# Substitutions in a nanobody against a bacterial tetratricopeptide repeat protein

The target is a bacterial tetratricopeptide repeat protein, a fold built from stacked pairs of helices. The site is a mostly helical surface in its C-terminal half, with a few loop residues alongside.

Target sequence: MELNDLVYKKIVKLSEQGDELADNFKHDKAILKYEQALNLLPKPIYNWEAATWLFTALGDVYYLNDKYETSLNYFLEAEKCPDGLDNPFIYVRIGECFYELNNFKQAQDYLIRAYMLDGEEVFSDADPKYLNYIKALI

The starting binder is a 115-residue nanobody: EVQLVESGGGLVQTGDSLRLSCAASGSNLDYDLFAWFRQAPGKQRELVARVQLRNRLGYADFAKVRFTISRDTAKQTVYLQMSSLRPEDTAVYYCAVYSDSTLYWGQGTQVTVSS

The two are predicted to dock like this:
Amino acid sequence: MELNDLVYKKIVKLSEQGDELADNFKHDKAILKYEQALNLLPKPIYNWEAATWLFTALGDVYYLNDKYETSLNYFLEAEKCPDGLDNPFIYVRIGECFYELNNFKQAQDYLIRAYMLDGEEVFSDADPKYLNYIKALI
Amino acid sequence: EVQLVESGGGLVQTGDSLRLSCAASGSNLDYDLFAWFRQAPGKQRELVARVQLRNRLGYADFAKVRFTISRDTAKQTVYLQMSSLRPEDTAVYYCAVYSDSTLYWGQGTQVTVSS
């Protein structure tokens, strides 16, 4: 399934602007750019690889801002999109969000599945507590 | 109860091929997430390859050209076909399965690759 070239280029530009803003800790502005990009996608939005990257980006901005419920919702949306199912980064972030929301059964499941998908490396950029939480189980 | 038994390891020379087998009982090969991990002396256990639901496959970067994971549901066996083996592939290789919220490990099989 293929996007119109002009629409695709606009989405990429907005996403890159969002990434720049997020890298400079301007989270609210980054979110607006990602949302603008999402609004350009034809429905159903879950058919598009761009939706996967945009939902992942939104999830990660909220994750870095300690907004774990909103972050979780975006990563679960990303999971529904192309290449979202069994994606190690999406899964580790879902597990981390569940951990912070005190849903330890779901946290354990997603964290172990992330470990099985990408090994210990998928945890390297996060707080060590998440890998430590499942350590006795792996 | 899930049980995993690895076999097929041994001493080989650089450039050789070797096929590891993991006999899995008590698990559902069509549904459960299977992986091969390895652990070299003095190193942490690292992912080699995985097979997921609907035959989605994944490989560590060092493995994706030279190794192939597969499964045979009729034989209840997961395989790791290794080719172009190198001394740095020397490790104990472990089969793992995630089944019913539990991660199970085999005992491991030694692969040693000489120059």

Every binding verdict here comes from a prediction, and the structures too are computed rather than measured. Numbering runs sequentially along each chain and follows no antibody scheme. Each design is made from, and compared with, the best one so far, which I call the incumbent.

## Design 1: S101D

Binder S101, in CDR3, only grazes target Q108. With aspartate there, predicted affinity is maintained.

D101 forms a salt bridge with target K105 but also sits near the negative charge of target D109. The attraction and repulsion may roughly cancel, and the starting design remains the incumbent.

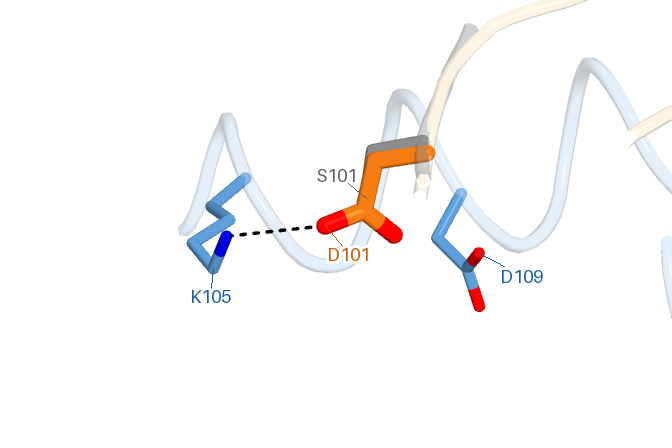
S101D beside target K105 and D109, with the old side chain in gray, the new one in orange and target residues in blue. Here and below, any dashes link polar atoms that lie close in one sampled model; a bond that most other predictions lack is treated as absent in the text.

## Design 2: A96L/L103S

In the binder's CDR3, A96 rests against target M116, while L103 covers target I112, Y115, M116 and I138. Together these substitutions yield a far looser predicted binder.

No reliable pose emerges, so there are no new contacts to read. Leucine may crowd the space that alanine fits, and serine gives up a broad hydrophobic contact. Either could be responsible, and neither is kept.

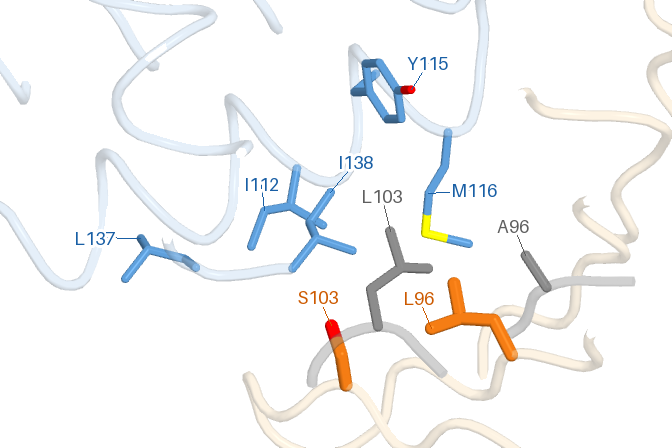
A96L/L103S with target I112, Y115, M116, L137 and I138.

## Design 3: R50M

Binder R50, in CDR2, lies against target L117 and hydrogen bonds to its backbone. Modelling suggests that with methionine the binder loses a great deal of affinity.

The complex cannot be placed with confidence. Methionine keeps much of arginine's length but lacks its donor groups, so it may leave nonpolar bulk against a polar backbone. R50 stays.

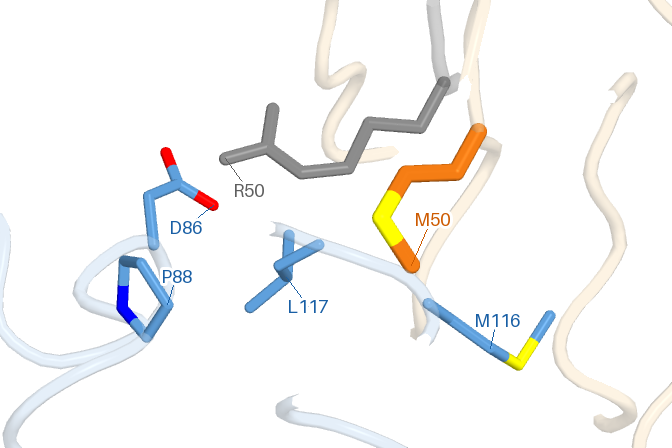
R50M with target D86, P88, M116 and L117.

## Design 4: R50L

Leucine now replaces the same arginine, the binder's link to the backbone of target L117. The predicted change in binding is a large decrease.

Again the pose is too uncertain to interpret. My guess is that leucine, like methionine, takes up considerable room beside that backbone while offering it no polar partner. The incumbent is unchanged.

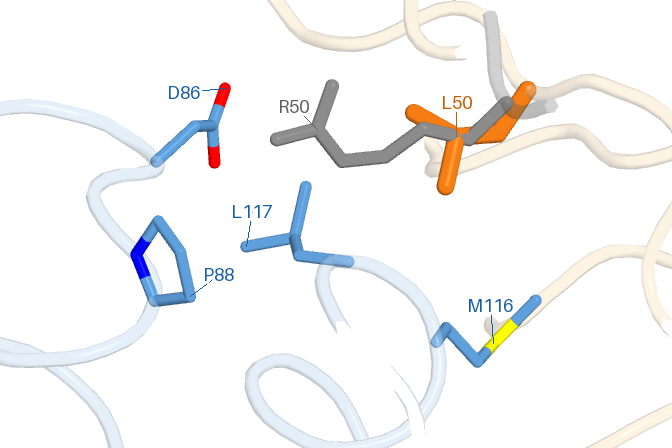
R50L with target D86, P88, M116 and L117.

## Design 5: L33I

Binder L33, in CDR1, contacts target M116 and L117. In the L33I variant, the modelled interaction with the target is preserved.

I33 keeps M116 and trades L117 for target R113. Moving the branch point seems to redistribute the packing without adding much, and the substitution is not adopted here.

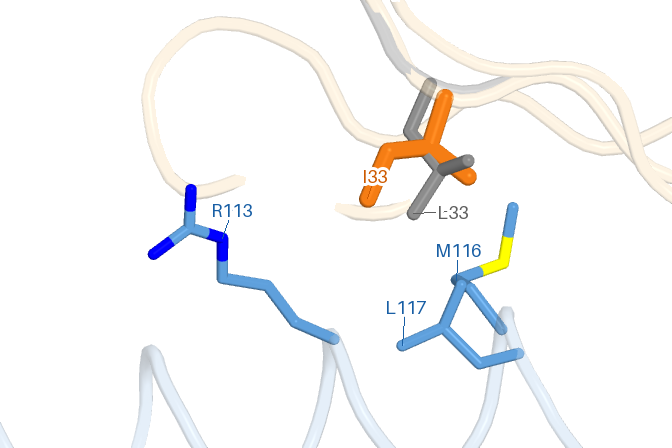
L33I with target R113, M116 and L117.

## Design 6: S101V

Valine replaces the CDR3 serine that brushes target Q108. This neither helps nor hurts computed binding.

V101 makes only glancing contact with target Q108 and D109. With both aspartate and valine tolerated, the position probably lies at the rim of the interface. The incumbent keeps its serine.

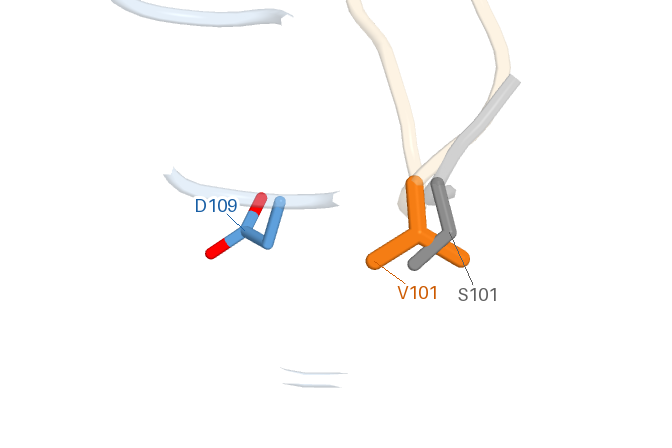
S101V with target D109.

## Design 7: L33R/Y98I

Binder L33 sits on target M116 and L117. Y98, in CDR3, hydrogen bonds to target D109 and lies across D109, I112, R113 and M116. With both replaced, predicted affinity worsens sharply.

There is no trustworthy pose. Arginine would bring a charge to a hydrophobic patch near target R113, and isoleucine lacks the broad face of a ring. The two effects cannot be separated, and the pair is dropped.

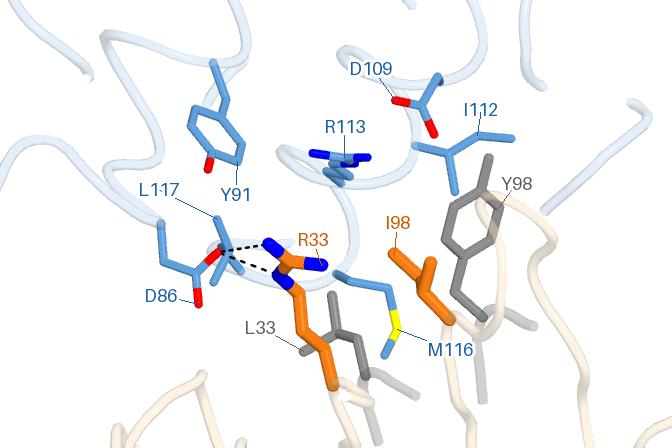
L33R/Y98I with target D86, Y91, D109, I112, R113, M116 and L117.

## Design 8: Q52T

Binder Q52, in CDR2, touches and hydrogen bonds to the target's loop residue D86. Threonine here yields a tighter predicted binder, which becomes the incumbent.

T52 keeps both interactions with D86. Elsewhere, binder L33 gains contact with target R113, and binder R54 with target L85. A shorter side chain making the same hydrogen bond plausibly lets its neighbours settle closer, and it has less flexibility to give up on binding.

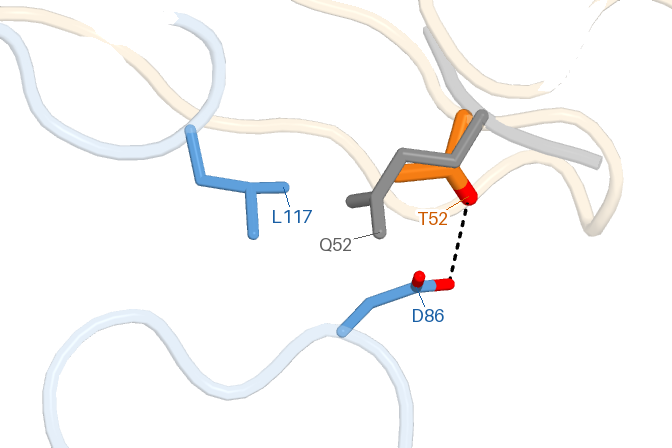
Q52T with target D86 and L117.

## Design 9: L33I/R56K

In the incumbent, binder L33 contacts target R113, M116 and L117, and R56 in CDR2 hydrogen bonds to the backbone of target L85. Modelling suggests that the binder gains affinity from this pair, so both substitutions are carried forward with Q52T.

I33 touches the same residues as leucine did. K56 retains the backbone hydrogen bond and adds packing against target D86, an acidic neighbour that suits lysine. That contact and the earlier neutral result for L33I point toward R56K, but it is not tested alone, and isoleucine could behave differently alongside T52.

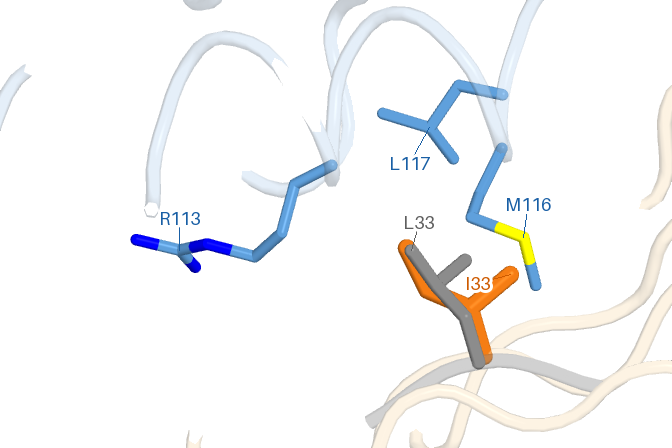
L33I with target R113, M116 and L117.

## Design 10: R50L

R50L returns on the updated incumbent, where R50 still touches target L117 and bonds to its backbone. The computed change in binding is a decrease.

This time the pose is readable. L50 stays against L117 without the hydrogen bond, and binder framework residue L47 loses contact with target G119. Binder K56 picks up a hydrogen bond to the backbone of target D86, apparently too little to compensate. Leucine again looks poorly matched to this spot, and R50 is retained.

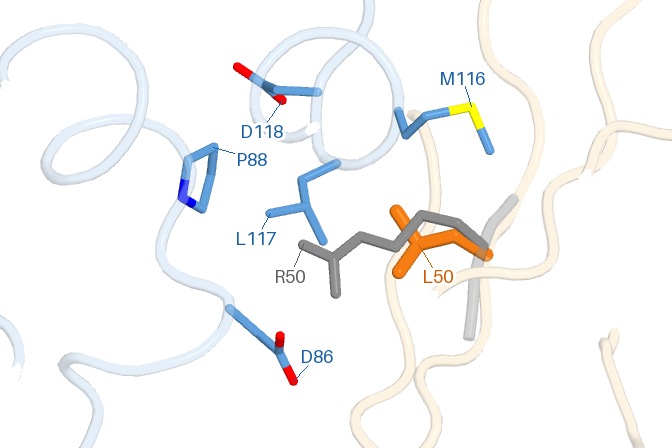
R50L with target D86, P88, M116, L117 and D118.

## Design 11: Y98Q/L103W

Binder Y98 bonds to target D109 and spans the helix through M116, while L103 now contacts target I112, M116 and I138. In this variant, the predicted interaction is greatly weakened.

The prediction settles on no dependable pose. Glutamine removes the aromatic surface, and tryptophan may be too large for leucine's place, but I cannot apportion the loss. Both are discarded.

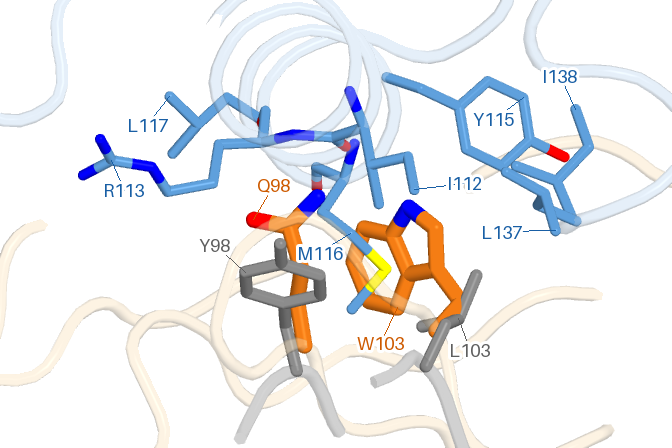
Y98Q/L103W laid onto the earlier design's pose, with target I112, R113, Y115, M116, L117, L137 and I138.

## Design 12: Y98I/S101E

This pair changes the same helix-spanning tyrosine and binder S101, which lightly touches target Q108 and D109. It hurts modelled binding badly.

I98 still reaches target I112, R113 and M116 but loses both its packing and its hydrogen bond with D109. E101 presses against D109, putting two negative charges together. Since S101D is tolerated, I suspect the missing ring, although the longer glutamate could add repulsion of its own. The incumbent stands.

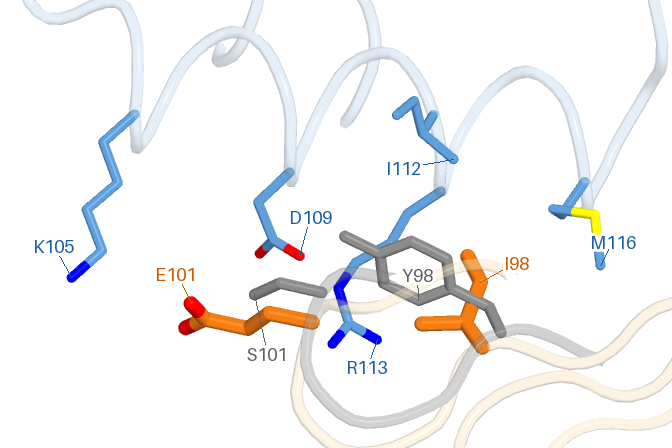
Y98I/S101E with target K105, D109, I112, R113 and M116.

## Design 13: A35L

Binder A35, in CDR1, sets its methyl group against target M116. With leucine there, predicted affinity is much worse.

No credible pose is available to show why. The likeliest reading is steric: M116 already fills the space beside alanine, leaving too little for a larger side chain. A35 stays.

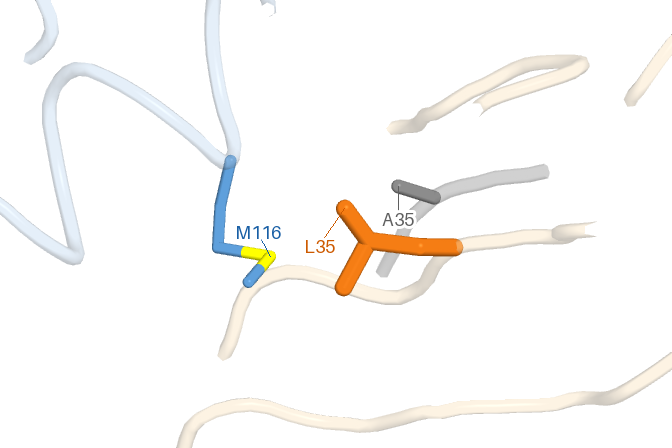
A35L with target M116.

## Design 14: R50N/Y98F

Both binder residues make hydrogen bonds as well as packing contacts, R50 to the backbone of target L117 and Y98 to target D109. Replacing them yields a binder predicted to be about equivalent to the incumbent, which keeps its place.

N50 touches L117 and bonds to the backbones of target M116 and L117. F98 loses the hydroxyl's bond but preserves tyrosine's packing partners. Binder S101 gains a hydrogen bond to D109 and K56 gains one to the backbone of target D86, while L47 loses target G119. This suggests the ring matters more than the hydroxyl, though gains and losses could be masking each other.

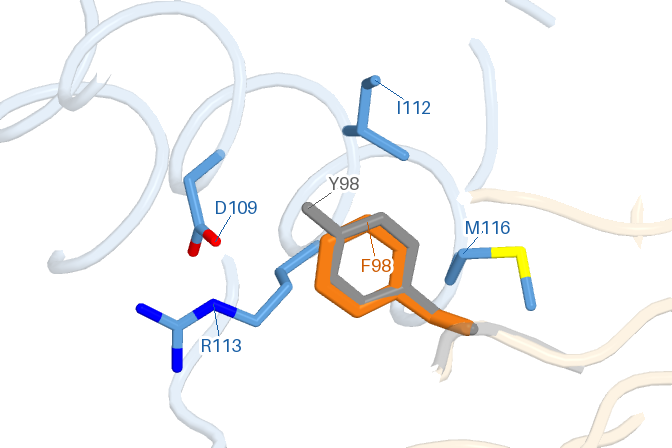
Y98F with target D109, I112, R113 and M116.

## Design 15: R50V/L103V

Valines replace binder R50, at target L117, and binder L103, at target I112, M116 and I138. Predicted binding shows essentially no change, and the pair is not carried forward.

V50 touches L117 without a hydrogen bond, V103 reaches only M116, and binder L47 loses target G119. The contacts do not explain why these losses cost so little. The backbone bond at position 50 is evidently dispensable in this combination, so side-chain size or shape may be part of the trouble with leucine and methionine.

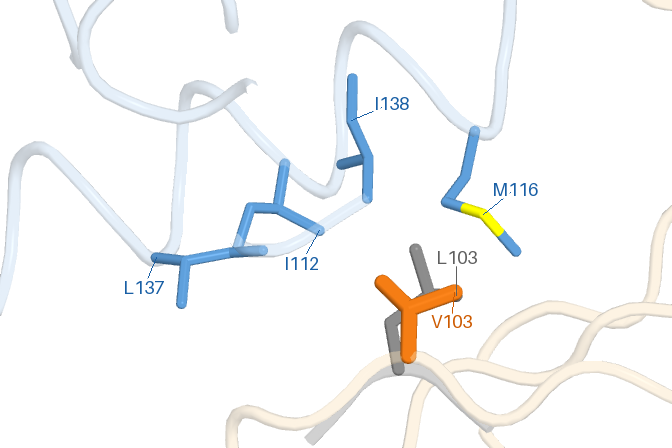
L103V with target I112, M116, L137 and I138.

## The final design: L33I/Q52T/R56K

The best overall is design 9, which has a confidently modelled interface and is predicted to bind far better than the start.

Final sequence: EVQLVESGGGLVQTGDSLRLSCAASGSNLDYDIFAWFRQAPGKQRELVARVTLRNKLGYADFAKVRFTISRDTAKQTVYLQMSSLRPEDTAVYYCAVYSDSTLYWGQGTQVTVSS

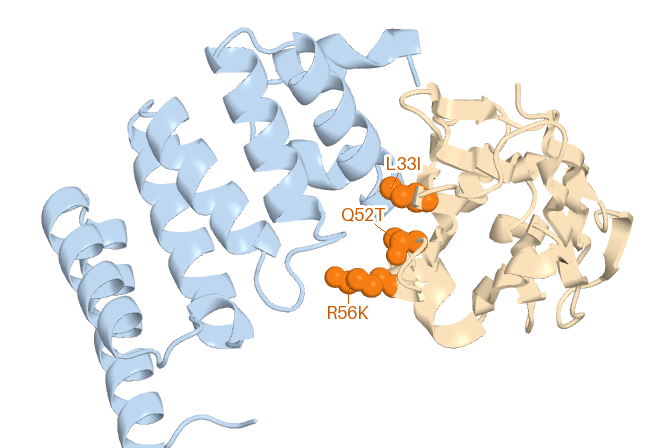
The whole final complex, with the target in pale blue, the binder in pale orange and the L33I/Q52T/R56K side chains as orange spheres.

## What this target wants from a binder

The predictions favor a close hydrophobic fit around target M116, supplied by binder I33, A35, F37, A96, Y98 and L103. That means leucine or isoleucine at 33, a small residue at 35 and probably 96, and an aromatic ring at 98. Position 103 appears to suit an aliphatic residue, leucine or valine. The evidence for 96, 98 and 103 comes only from paired substitutions.

At the target's L85 and D86 loop, they favor a short hydrogen-bonding threonine at binder position 52 with positive neighbours: R54 forms a salt bridge with D86, and K56 bonds to the L85 backbone. Beside target L117, arginine is the best-supported choice at binder position 50, with asparagine and valine each tolerated as part of a pair. Position 101 accepts serine, aspartate or valine.

The predictions disfavor leucine at 35 and leucine or methionine at 50. They also go against every tested combination that removes the ring at 98, enlarges A96, or puts serine or tryptophan at 103.